# An antibody Fv against an S4 domain protein

The starting design is an antibody Fv that meets its target, an RNA-binding S4 domain-containing protein from the FCB group, mainly through the heavy chain. Every structure and binding effect described here is predicted by computation, not measured.

Target: MMRLDLYLKRCCLTKQRSEAKRACDNGIVEVDGQTAKAGRPVKVGQRLSISFLDQYLEVEITGLPMRNVSKTDARTYYEILRDDEREATDF

Starting design: VH: EVQLVESGGGVVQPGGSLRLSCVASGFTSNILKSNWVRQAPGKGLEWVAFVRDLLDKKYYAESVRGRFTISRDDSKNTVFLQMDSLRPEDTAIYYCAKDSYDFDLGLYAAHMGHWGQGTLVTVSS VL: QSALTQPASVSGSPGQSITISCTGTTSDTGKLKGISWYQQHPGKAPKAIIFDGKYRPSGISNRFSGSKFGNTASLTISGLQAEDEADYYCAASIKKSIDLFGGGTKVTVL

Folding the sequences together gives this model.
């Protein structure tokens, strides 16, 4: 198992681990449909979602990178289930 | 440091074609979109097209639909704009821009936070 | 034509505050979503100065502020300085997250 914030960073879904922690703390990251904290352990087969204001991303975890990897290699560690445009809310 | 560098601009006659390139460096996130934005001489900014970095979803302004094609080569960190059936009104500086998110503020709307220097396309009348 | 309407020009003296409006013109959406503001000096690429209506990217002076009232977003530049002389564009996602730019506003510092 791997911490959620480390997984997000290593899979290049955030630039930095601190960004992953902030996203989790702000409640936009879910694992298997539940809001998850940065330290939540994740494993293969779980569904991870990020709810941006203008985008909804949902992936299935297919592997856990044991080291930092390139942007291209990072994509081999998840399968994209949804990557949808969202209507941004008004101010 | 992040950087975007456009190339491929030039002079072409109406009905001609050009292919623009935008080489990206320093980006460590896969959840961005890559945009082309143009600016005709003395005019404002006009969004042209974007492509999602993860899935290859492509969107075009109505003024270029069917004539322009956006594409990616992830192995080279490059986004392309193939411009066919060019018209004098396509004359502009073409900018490559990538969206950014600001996680520090806890709001997650993207904005075009990274821009290249632009490349000039001139379609002779 | 742009679906976002900006005044063609705004001027002010050093130290004053100026406001640039950005009004949505499509009744079908009726709403401004994800408003950003971009500054462009002559011969340079645009630079984001406000996003999501009111937030400043890192490195942008707090003299720049954004707000919304009704279907109009506003950019305010307080303590106007000579370097603020530039073109300013609003941009919004009107449906399906496609960015649309306003026509631009030239700011002149007298």
């Amino acid at each position: 198992m791997m911490r959620l914030d480390l997984y997000l960073k290593r899979c290049c879904l955030t630039k930095q681990r601190s960004e992953a922690k902030r996203a989790c703390d702000n409640g936009i990251v879910e694992v298997d449909g539940q809001t998850a904290k940065a330290g939540r352990p994740v494993k293969v087969g779980q569904r991870l979602s990020i709810s941006f204001l203008d985008q909804y991303l949902e992936v299935e975890i297919t592997g856990l990178p044991m080291r930092n990897v390139s942007k291209t290699d990072a994509r081999t560690y998840y399968e994209i289930l949804r990557d949808d445009e969202r209507e941004a809310t008004d101010f | 440091e992040v950087q975007l560098v456009e190339s491929g601009g030039g002079v072409v006659q109406p009905g001609g074609s050009l292919r623009l390139s935008c080489v990206a460096s320093g980006f460590t996130s896969n959840i961005l979109k890559s945009n082309w934005v143009r600016q005709a001489p003395g005019k404002g900014l006009e969004w042209v097209a974007f492509v999602r970095d993860l899935l290859d979803k492509k969107y075009y302004a109505e003024s270029v639909r069917g004539r322009f094609t956006i594409s990616r080569d992830d192995s080279k960190n490059t986004v392309f704009l193939q411009m066919d059936s060019l018209r004098p009104e396509d004359t502009a500086i073409y900018y490559c821009a990538k969206d950014s998110y600001d996680f520090d503020l806890g709001l997650y709307a993207a904005h075009m936070g990274h821009w290249g220097q632009g490349t000039l396309v001139t379609v002779s009348s | 034509q742009s679906a976002l309407t900006q005044p063609a020009s705004v001027s002010g003296s050093p130290g004053q505050s100026i406001t640039i409006s950005c009004t949505g013109t499509t009744s079908d959406t009726g709403k401004l979503k994800g408003i950003s503001w971009y500054q462009q000096h002559p011969g340079k690429a645009p630079k984001a100065i406000i996003f999501d209506g009111k937030y400043r990217p890192s490195g942008i002076s707090n003299r720049f502020s954004g707000s919304k009232f009704g279907n109009t977003a506003s950019l305010t530049i307080s303590g106007l300085q000579a370097e603020d002389e530039a073109d300013y564009y609003c941009a919004a996602s009107i449906k399906k997250s496609i960015d649309l730019f306003g026509g631009g506003t030239k700011v002149t510092v007298l």

Binder residues are marked HC (heavy chain) or LC (light chain) and numbered sequentially along each chain. Unmarked residues are the target's.

CDR-H1 lies near Cys12, Leu13 and Lys71. CDR-H2 spans nonpolar Leu57 and Ile80 and the acidic stretch from Asp83 to Glu85. CDR-H3 gathers aromatic rings around Phe52, while the light chain meets the tail ending in Phe91. Each step modifies the baseline, the best design so far.

## 1. HC Y101F+G106W

In CDR-H3, HC Tyr101 rests against Phe52 and hydrogen-bonds to Asp54 and Gln55, while HC Gly106 grazes Asn26. The variant ranks far worse and yields no reliable pose. Removing the hydroxyl or crowding the loop with tryptophan could each be responsible.

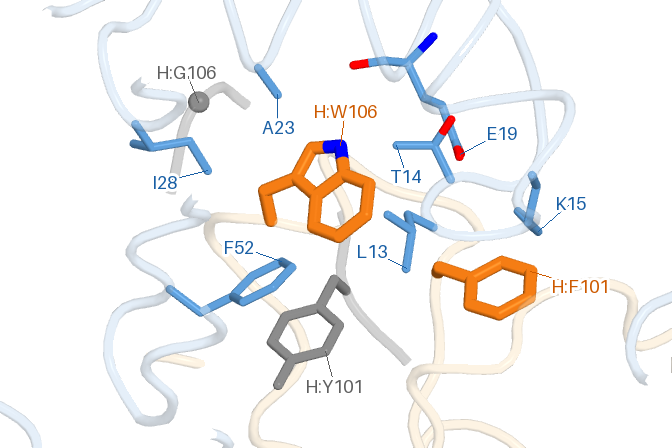
HC Y101F+G106W is laid onto the baseline pose near Leu13, Ile28 and Phe52, with old side chains gray, new ones orange and target residues blue. Throughout, dashed lines are the polar contacts of just the one model drawn; the text follows the consensus of the predictions, so the two can differ.

## 2. HC F50W+G106A

HC Phe50 in CDR-H2 only brushes Glu85, as HC Gly106 does Asn26. Predicted binding is weaker. Both replacements remain marginal, and HC Ser29 loses its backbone hydrogen bond to Lys71. The local contacts offer no clear explanation.

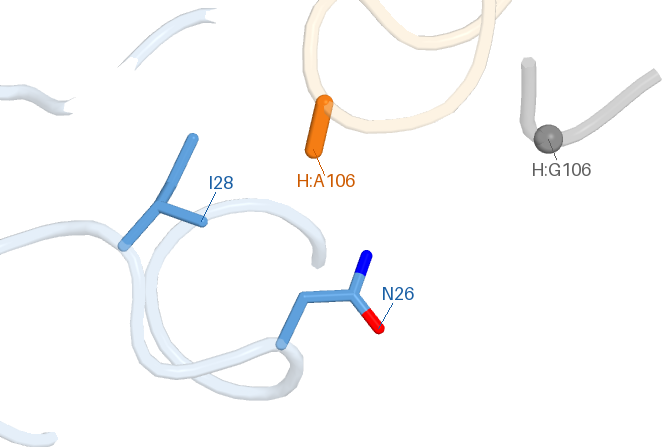
HC G106A appears near Asn26 and Ile28, with the old binder laid onto the new pose.

## 3. HC Y101M+A110N + LC S97Y

All three original residues hydrogen-bond to Asp54, and HC Tyr101 also engages Phe52 and Gln55. The combination is computed to be highly unfavorable, with no dependable placement. Disturbing the polar network around Asp54 is a plausible cause.

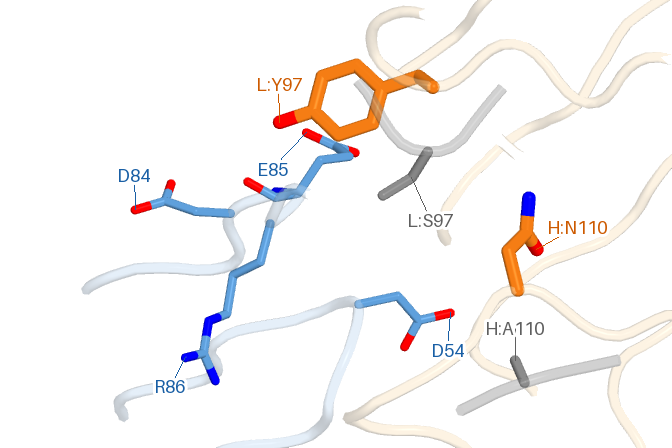
LC S97Y and HC A110N are laid onto the baseline pose near Asp54 and Glu85.

## 4. HC N30I+L105S + LC S93L

HC Asn30 in CDR-H1 hydrogen-bonds to the backbones of Cys12 and Lys71 and leans on Arg75. HC Leu105 and LC Ser93 have no lasting target contact. This design ranks better and becomes the baseline.

HC Ile30 keeps the backbone bond to Cys12 and reaches Leu13, LC Leu93 meets Asp54, and HC Ser105 stays clear. A nonpolar neighbor may suit Leu13, although the credit cannot be divided.

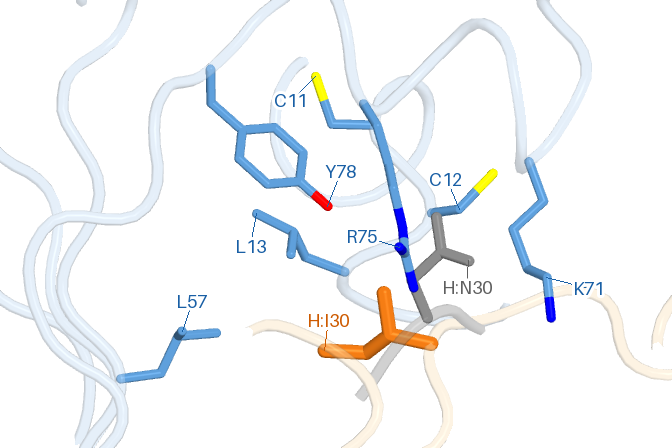
HC N30I is shown with Cys12, Leu13, Lys71 and Arg75.

## 5. HC R52L+D53L

HC Arg52 forms salt bridges with Asp83 and Glu85 and hydrogen-bonds to Gln55, whereas HC Asp53 skims Arg75. Predicted binding is much weaker, and the pose becomes uncertain. Leucine cannot pair with charges, so the acidic patch probably loses an important partner.

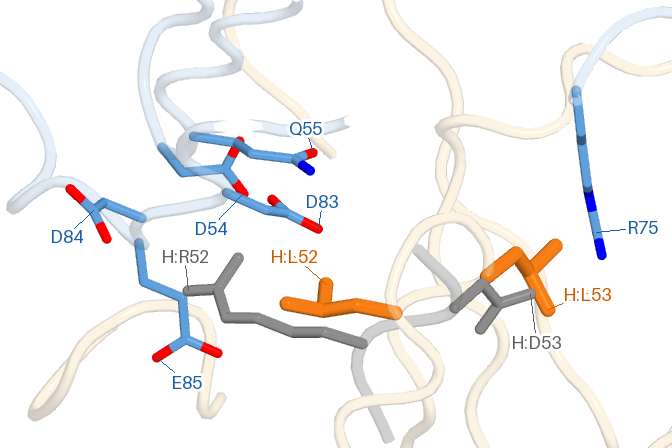
HC R52L+D53L is shown with Gln55, Arg75, Asp83 and Glu85.

## 6. HC S29Y+L55T

HC Ser29 touches Lys15, and HC Leu55 lies across Ile80, Arg82 and Asp83. The pair is computed to be favorable and is carried forward.

HC Tyr29 spreads over Cys12, Thr14 and Lys15. HC Thr55 retains Ile80 and adds a hydrogen bond to Asp83, its methyl and hydroxyl apparently suiting this boundary between nonpolar and charged surface. Either substitution may supply the gain.

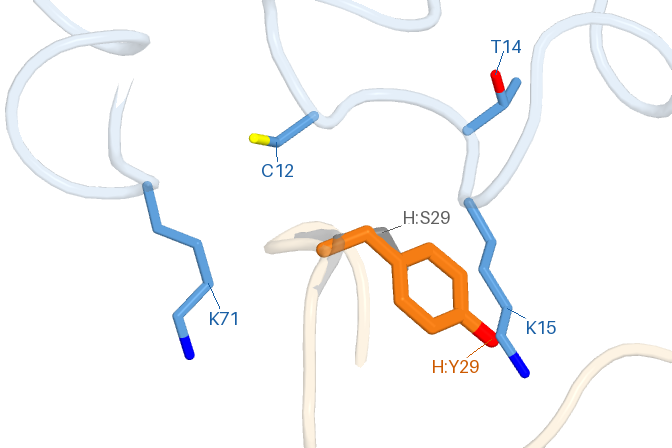
HC S29Y is shown with Cys12, Thr14 and Lys15.

## 7. HC F103H+D104F

Here HC Phe103 contacts Glu19 and HC Asp104 forms a salt bridge with Arg22, both on a target helix. The ranking is essentially unchanged, and the baseline stays. The bridge disappears, but the backbone of HC His103 hydrogen-bonds to Arg22, perhaps compensating.

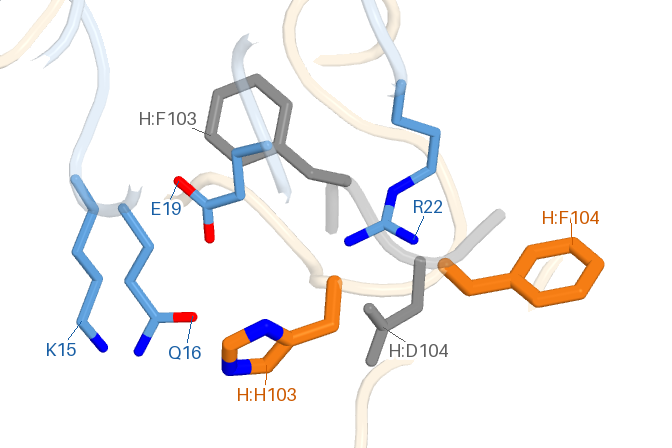
HC F103H+D104F is shown with Glu19 and Arg22.

## 8. HC L54K+Y101L

HC Leu54 nestles among Leu57, Arg75, Tyr78 and Ile80, and HC Tyr101 lies against Phe52. The design ranks far worse, with no trustworthy pose. Lysine would bring charge into a largely nonpolar site beside an arginine, while leucine removes an aromatic partner for Phe52. Both are plausible costs.

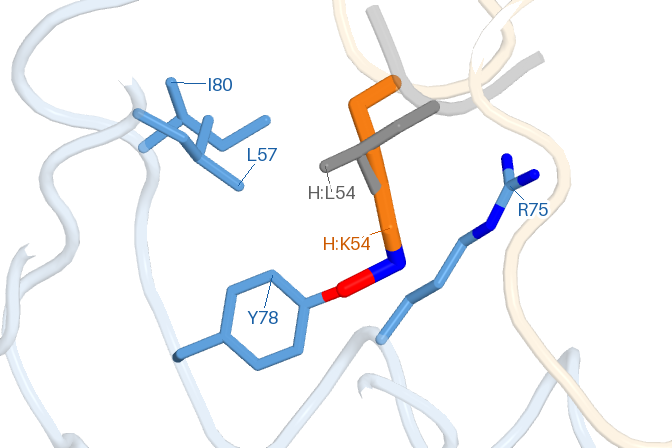
HC L54K is shown with Leu57, Arg75, Tyr78 and Ile80.

## 9. HC Y29G+R52L

HC Tyr29 covers Cys12, Thr14 and Lys15, while HC Arg52 now pairs with Asp54 and Glu85 and bonds to Gln55. Predicted binding is far weaker. Both replacements make only glancing contact, and the HC Ile30 backbone bond to Cys12 is lost. Loosening two separate regions likely explains the drop.

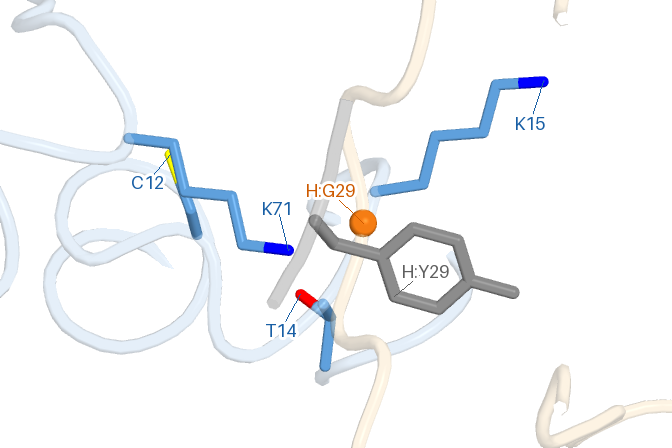
HC Y29G is shown with Cys12, Thr14 and Lys15.

## 10. HC L54I+T55I

HC Leu54 occupies the site lined by Leu57, Tyr78 and Ile80, next to the hydrogen bond from HC Thr55 to Asp83. These substitutions are computed to be strongly unfavorable. HC Ile54 misses Tyr78, and HC Ile55 has no hydroxyl to offer Asp83. Branching closer to the backbone may fit the site poorly, despite isoleucine matching leucine in size.

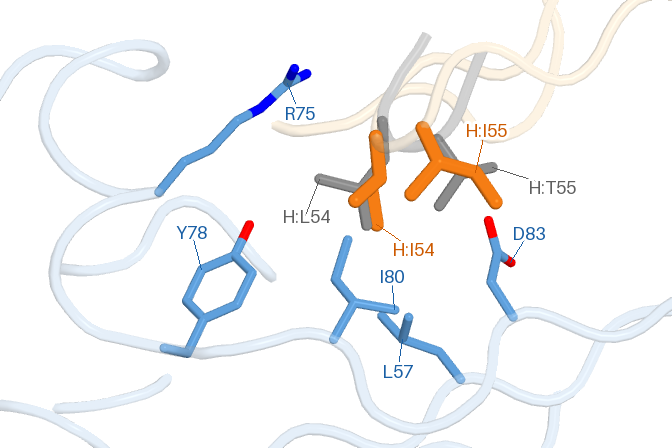
HC L54I+T55I is shown with Leu57, Tyr78, Ile80 and Asp83.

## 11. HC R52Q+Y59Q

HC Arg52 engages Asp54, Gln55 and Glu85, and HC Tyr59 leans on Glu85. The variant ranks worse. HC Gln52 preserves the hydrogen bond to Gln55 without the salt bridges, and HC Gln59 loses contact. Polarity alone seems an incomplete replacement for charge, though the lost ring may also matter.

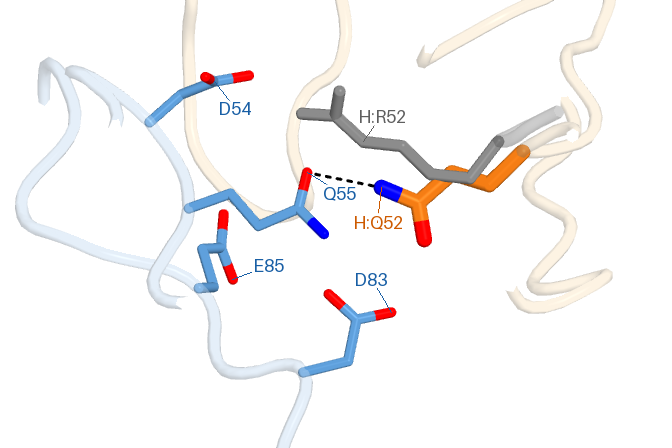
HC R52Q is shown with Asp54, Gln55 and Glu85.

## 12. HC F50N + LC K96R

HC Phe50 is at the fringe of Glu85, while LC Lys96 in CDR-L3 runs along Glu85 and Glu87. Predicted binding is weaker. HC Asn50 makes no persistent contact, LC Arg96 only brushes Glu85, and LC Ser97 loses its hydrogen bond there. A local rearrangement may be responsible, but neither substitution is isolated.

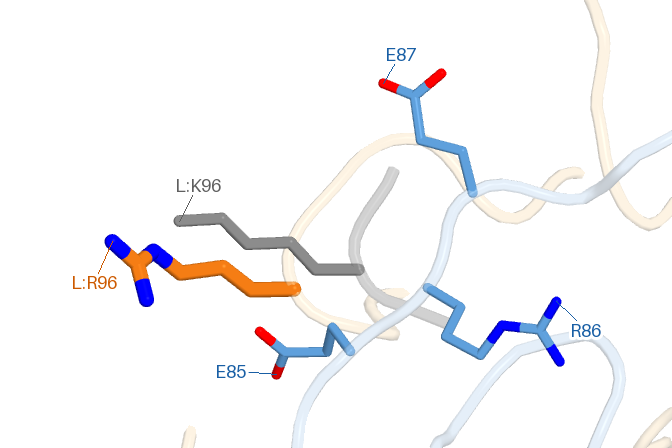
LC K96R is shown with Glu85, Arg86 and Glu87.

## 13. HC F50V + LC K33S

HC Phe50 has only its slight contact with Glu85, and LC Lys33 in CDR-L1 touches Ala88. The result is computed to be about neutral and is not adopted. Both smaller residues largely withdraw from the target, suggesting that the original contacts contribute little.

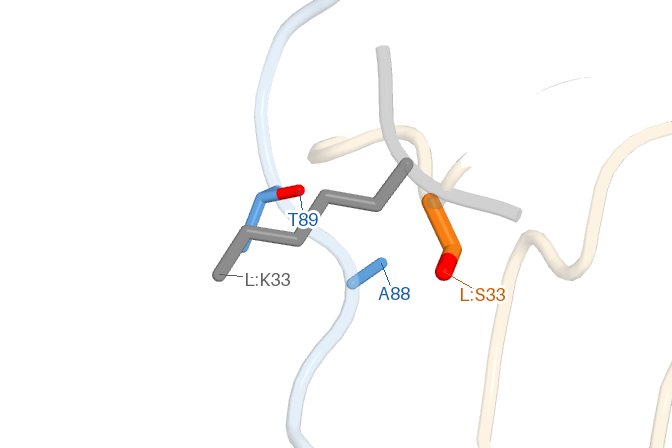
LC K33S appears near Ala88 and Thr89, with the old binder laid onto the new pose.

## 14. HC I31L+G106A

HC Ile31 sits against Leu13 and Phe52, while HC Gly106 has no stable contact. Predicted binding is stronger, making this the new baseline.

HC Leu31 keeps both neighbors and also reaches Leu57, so it may fill this hydrophobic patch more completely. HC Ala106 stays off the target. It also appeared in the weaker variant of step 2, so its contribution is uncertain.

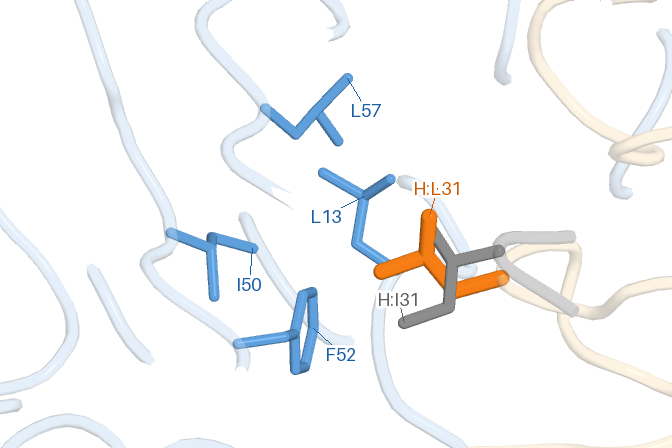
HC I31L is shown with Leu13, Ile50, Phe52 and Leu57.

## 15. HC T55Y+F103R + LC K31L

HC Thr55 hydrogen-bonds to Asp83, and HC Phe103 now sits among Thr14, Glu19, Ala23, Ile28 and Phe52. LC Lys31 lies away from the interface. The combination ranks much worse.

HC Tyr55 stays near Ile80 and Asp83 without the hydrogen bond, HC Arg103 merely grazes Lys15, and LC Leu31 remains detached. Vacating the ring's site may be costly, although histidine was tolerated there on an earlier baseline.

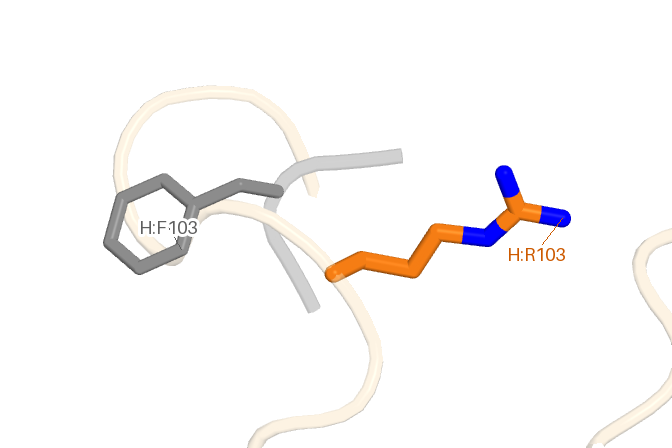
HC F103R is shown with the old binder laid onto the new pose and no target residue near enough to draw.

## 16. HC L54V + LC K96Y

HC Leu54 contacts Leu57, Tyr78 and Ile80, and LC Lys96 flanks Glu85 and Glu87. The pair is computed to be very unfavorable. HC Val54 touches Arg75 and Ile80 but misses Leu57 and Tyr78, while LC Tyr96 keeps Glu85 and loses Glu87. Like isoleucine, valine may branch too early to fill leucine's place.

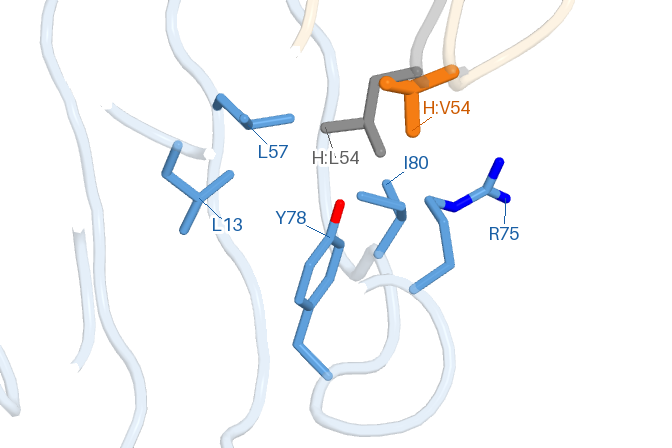
HC L54V is shown with Leu57, Arg75, Tyr78 and Ile80.

## 17. HC R52S+K57Y

HC Arg52 bridges Asp54 and Glu85, and HC Lys57 hydrogen-bonds to the Asp83 backbone. Predicted binding is much weaker. HC Ser52 scarcely reaches Asp83, and HC Tyr57 disengages. Removing both positive charges probably leaves this acidic surface poorly matched.

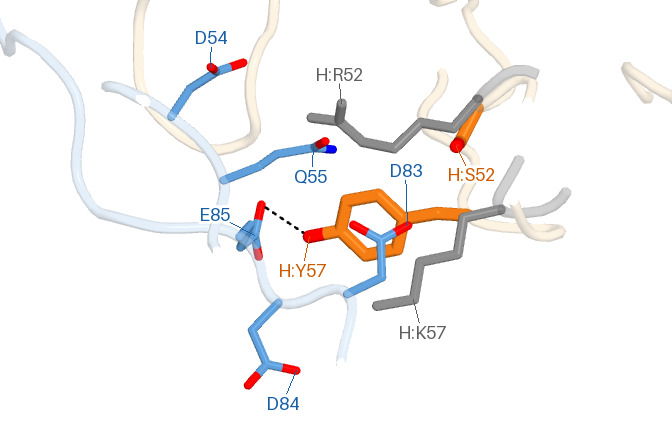
HC R52S+K57Y is shown with Asp54, Gln55, Asp83 and Glu85.

## 18. HC Y108I + LC K96R

HC Tyr108 contacts Asn26, Ile28 and Phe52, hydrogen-bonding to Asn26 and, backbone to backbone, to Leu53. LC Lys96 adjoins Glu85 and Glu87. The variant ranks about level, leaving the baseline in place.

HC Ile108 keeps the packing and backbone bond, which suggests the hydroxyl is dispensable. LC Arg96 again makes only faint contact, so it need not have caused the decline in step 12.

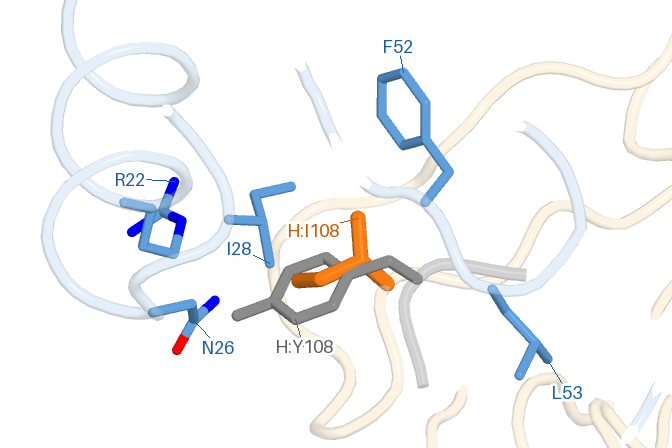
HC Y108I is shown with Asn26, Ile28, Phe52 and Leu53.

## What the target wants from a binder

The best design comes from step 14 and carries HC S29Y+N30I+I31L+L55T+L105S+G106A + LC S93L. It ranks far better than the start, and its interface is predicted with confidence.

Final design: VH: EVQLVESGGGVVQPGGSLRLSCVASGFTYILLKSNWVRQAPGKGLEWVAFVRDLTDKKYYAESVRGRFTISRDDSKNTVFLQMDSLRPEDTAIYYCAKDSYDFDSALYAAHMGHWGQGTLVTVSS VL: QSALTQPASVSGSPGQSITISCTGTTSDTGKLKGISWYQQHPGKAPKAIIFDGKYRPSGISNRFSGSKFGNTASLTISGLQAEDEADYYCAALIKKSIDLFGGGTKVTVL

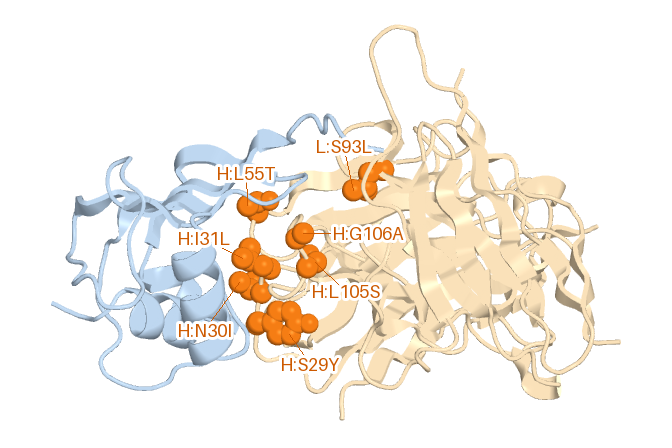
The final complex has the target in pale blue, the binder in pale orange and the side chains that differ from the start as orange spheres.

Because substitutions always came in groups, individual preferences are inferences. The predictions favor a well-fitted nonpolar center: HC Leu31 against Leu13, Phe52 and Leu57, and HC Leu54 against Leu57, Tyr78 and Ile80. HC Tyr29 and HC Ile30 extend the contact along the loop from Cys12 to Lys15.

Around Phe52, they favor keeping HC Tyr101, whose ring packs while its hydroxyl can serve Asp54 and Gln55. A ring at HC position 103 and nonpolar bulk at HC position 108 complete that face. The acidic surface is best matched by HC Arg52 for Asp54 and Glu85, with HC Thr55 and HC Lys57 hydrogen-bonding to Asp83.

The changes to avoid are those that recur in weaker predictions: removing the charge of HC Arg52, replacing HC Tyr101, putting a charged or β-branched residue at HC position 54, and exchanging HC Thr55 for something larger that loses its hydrogen bond.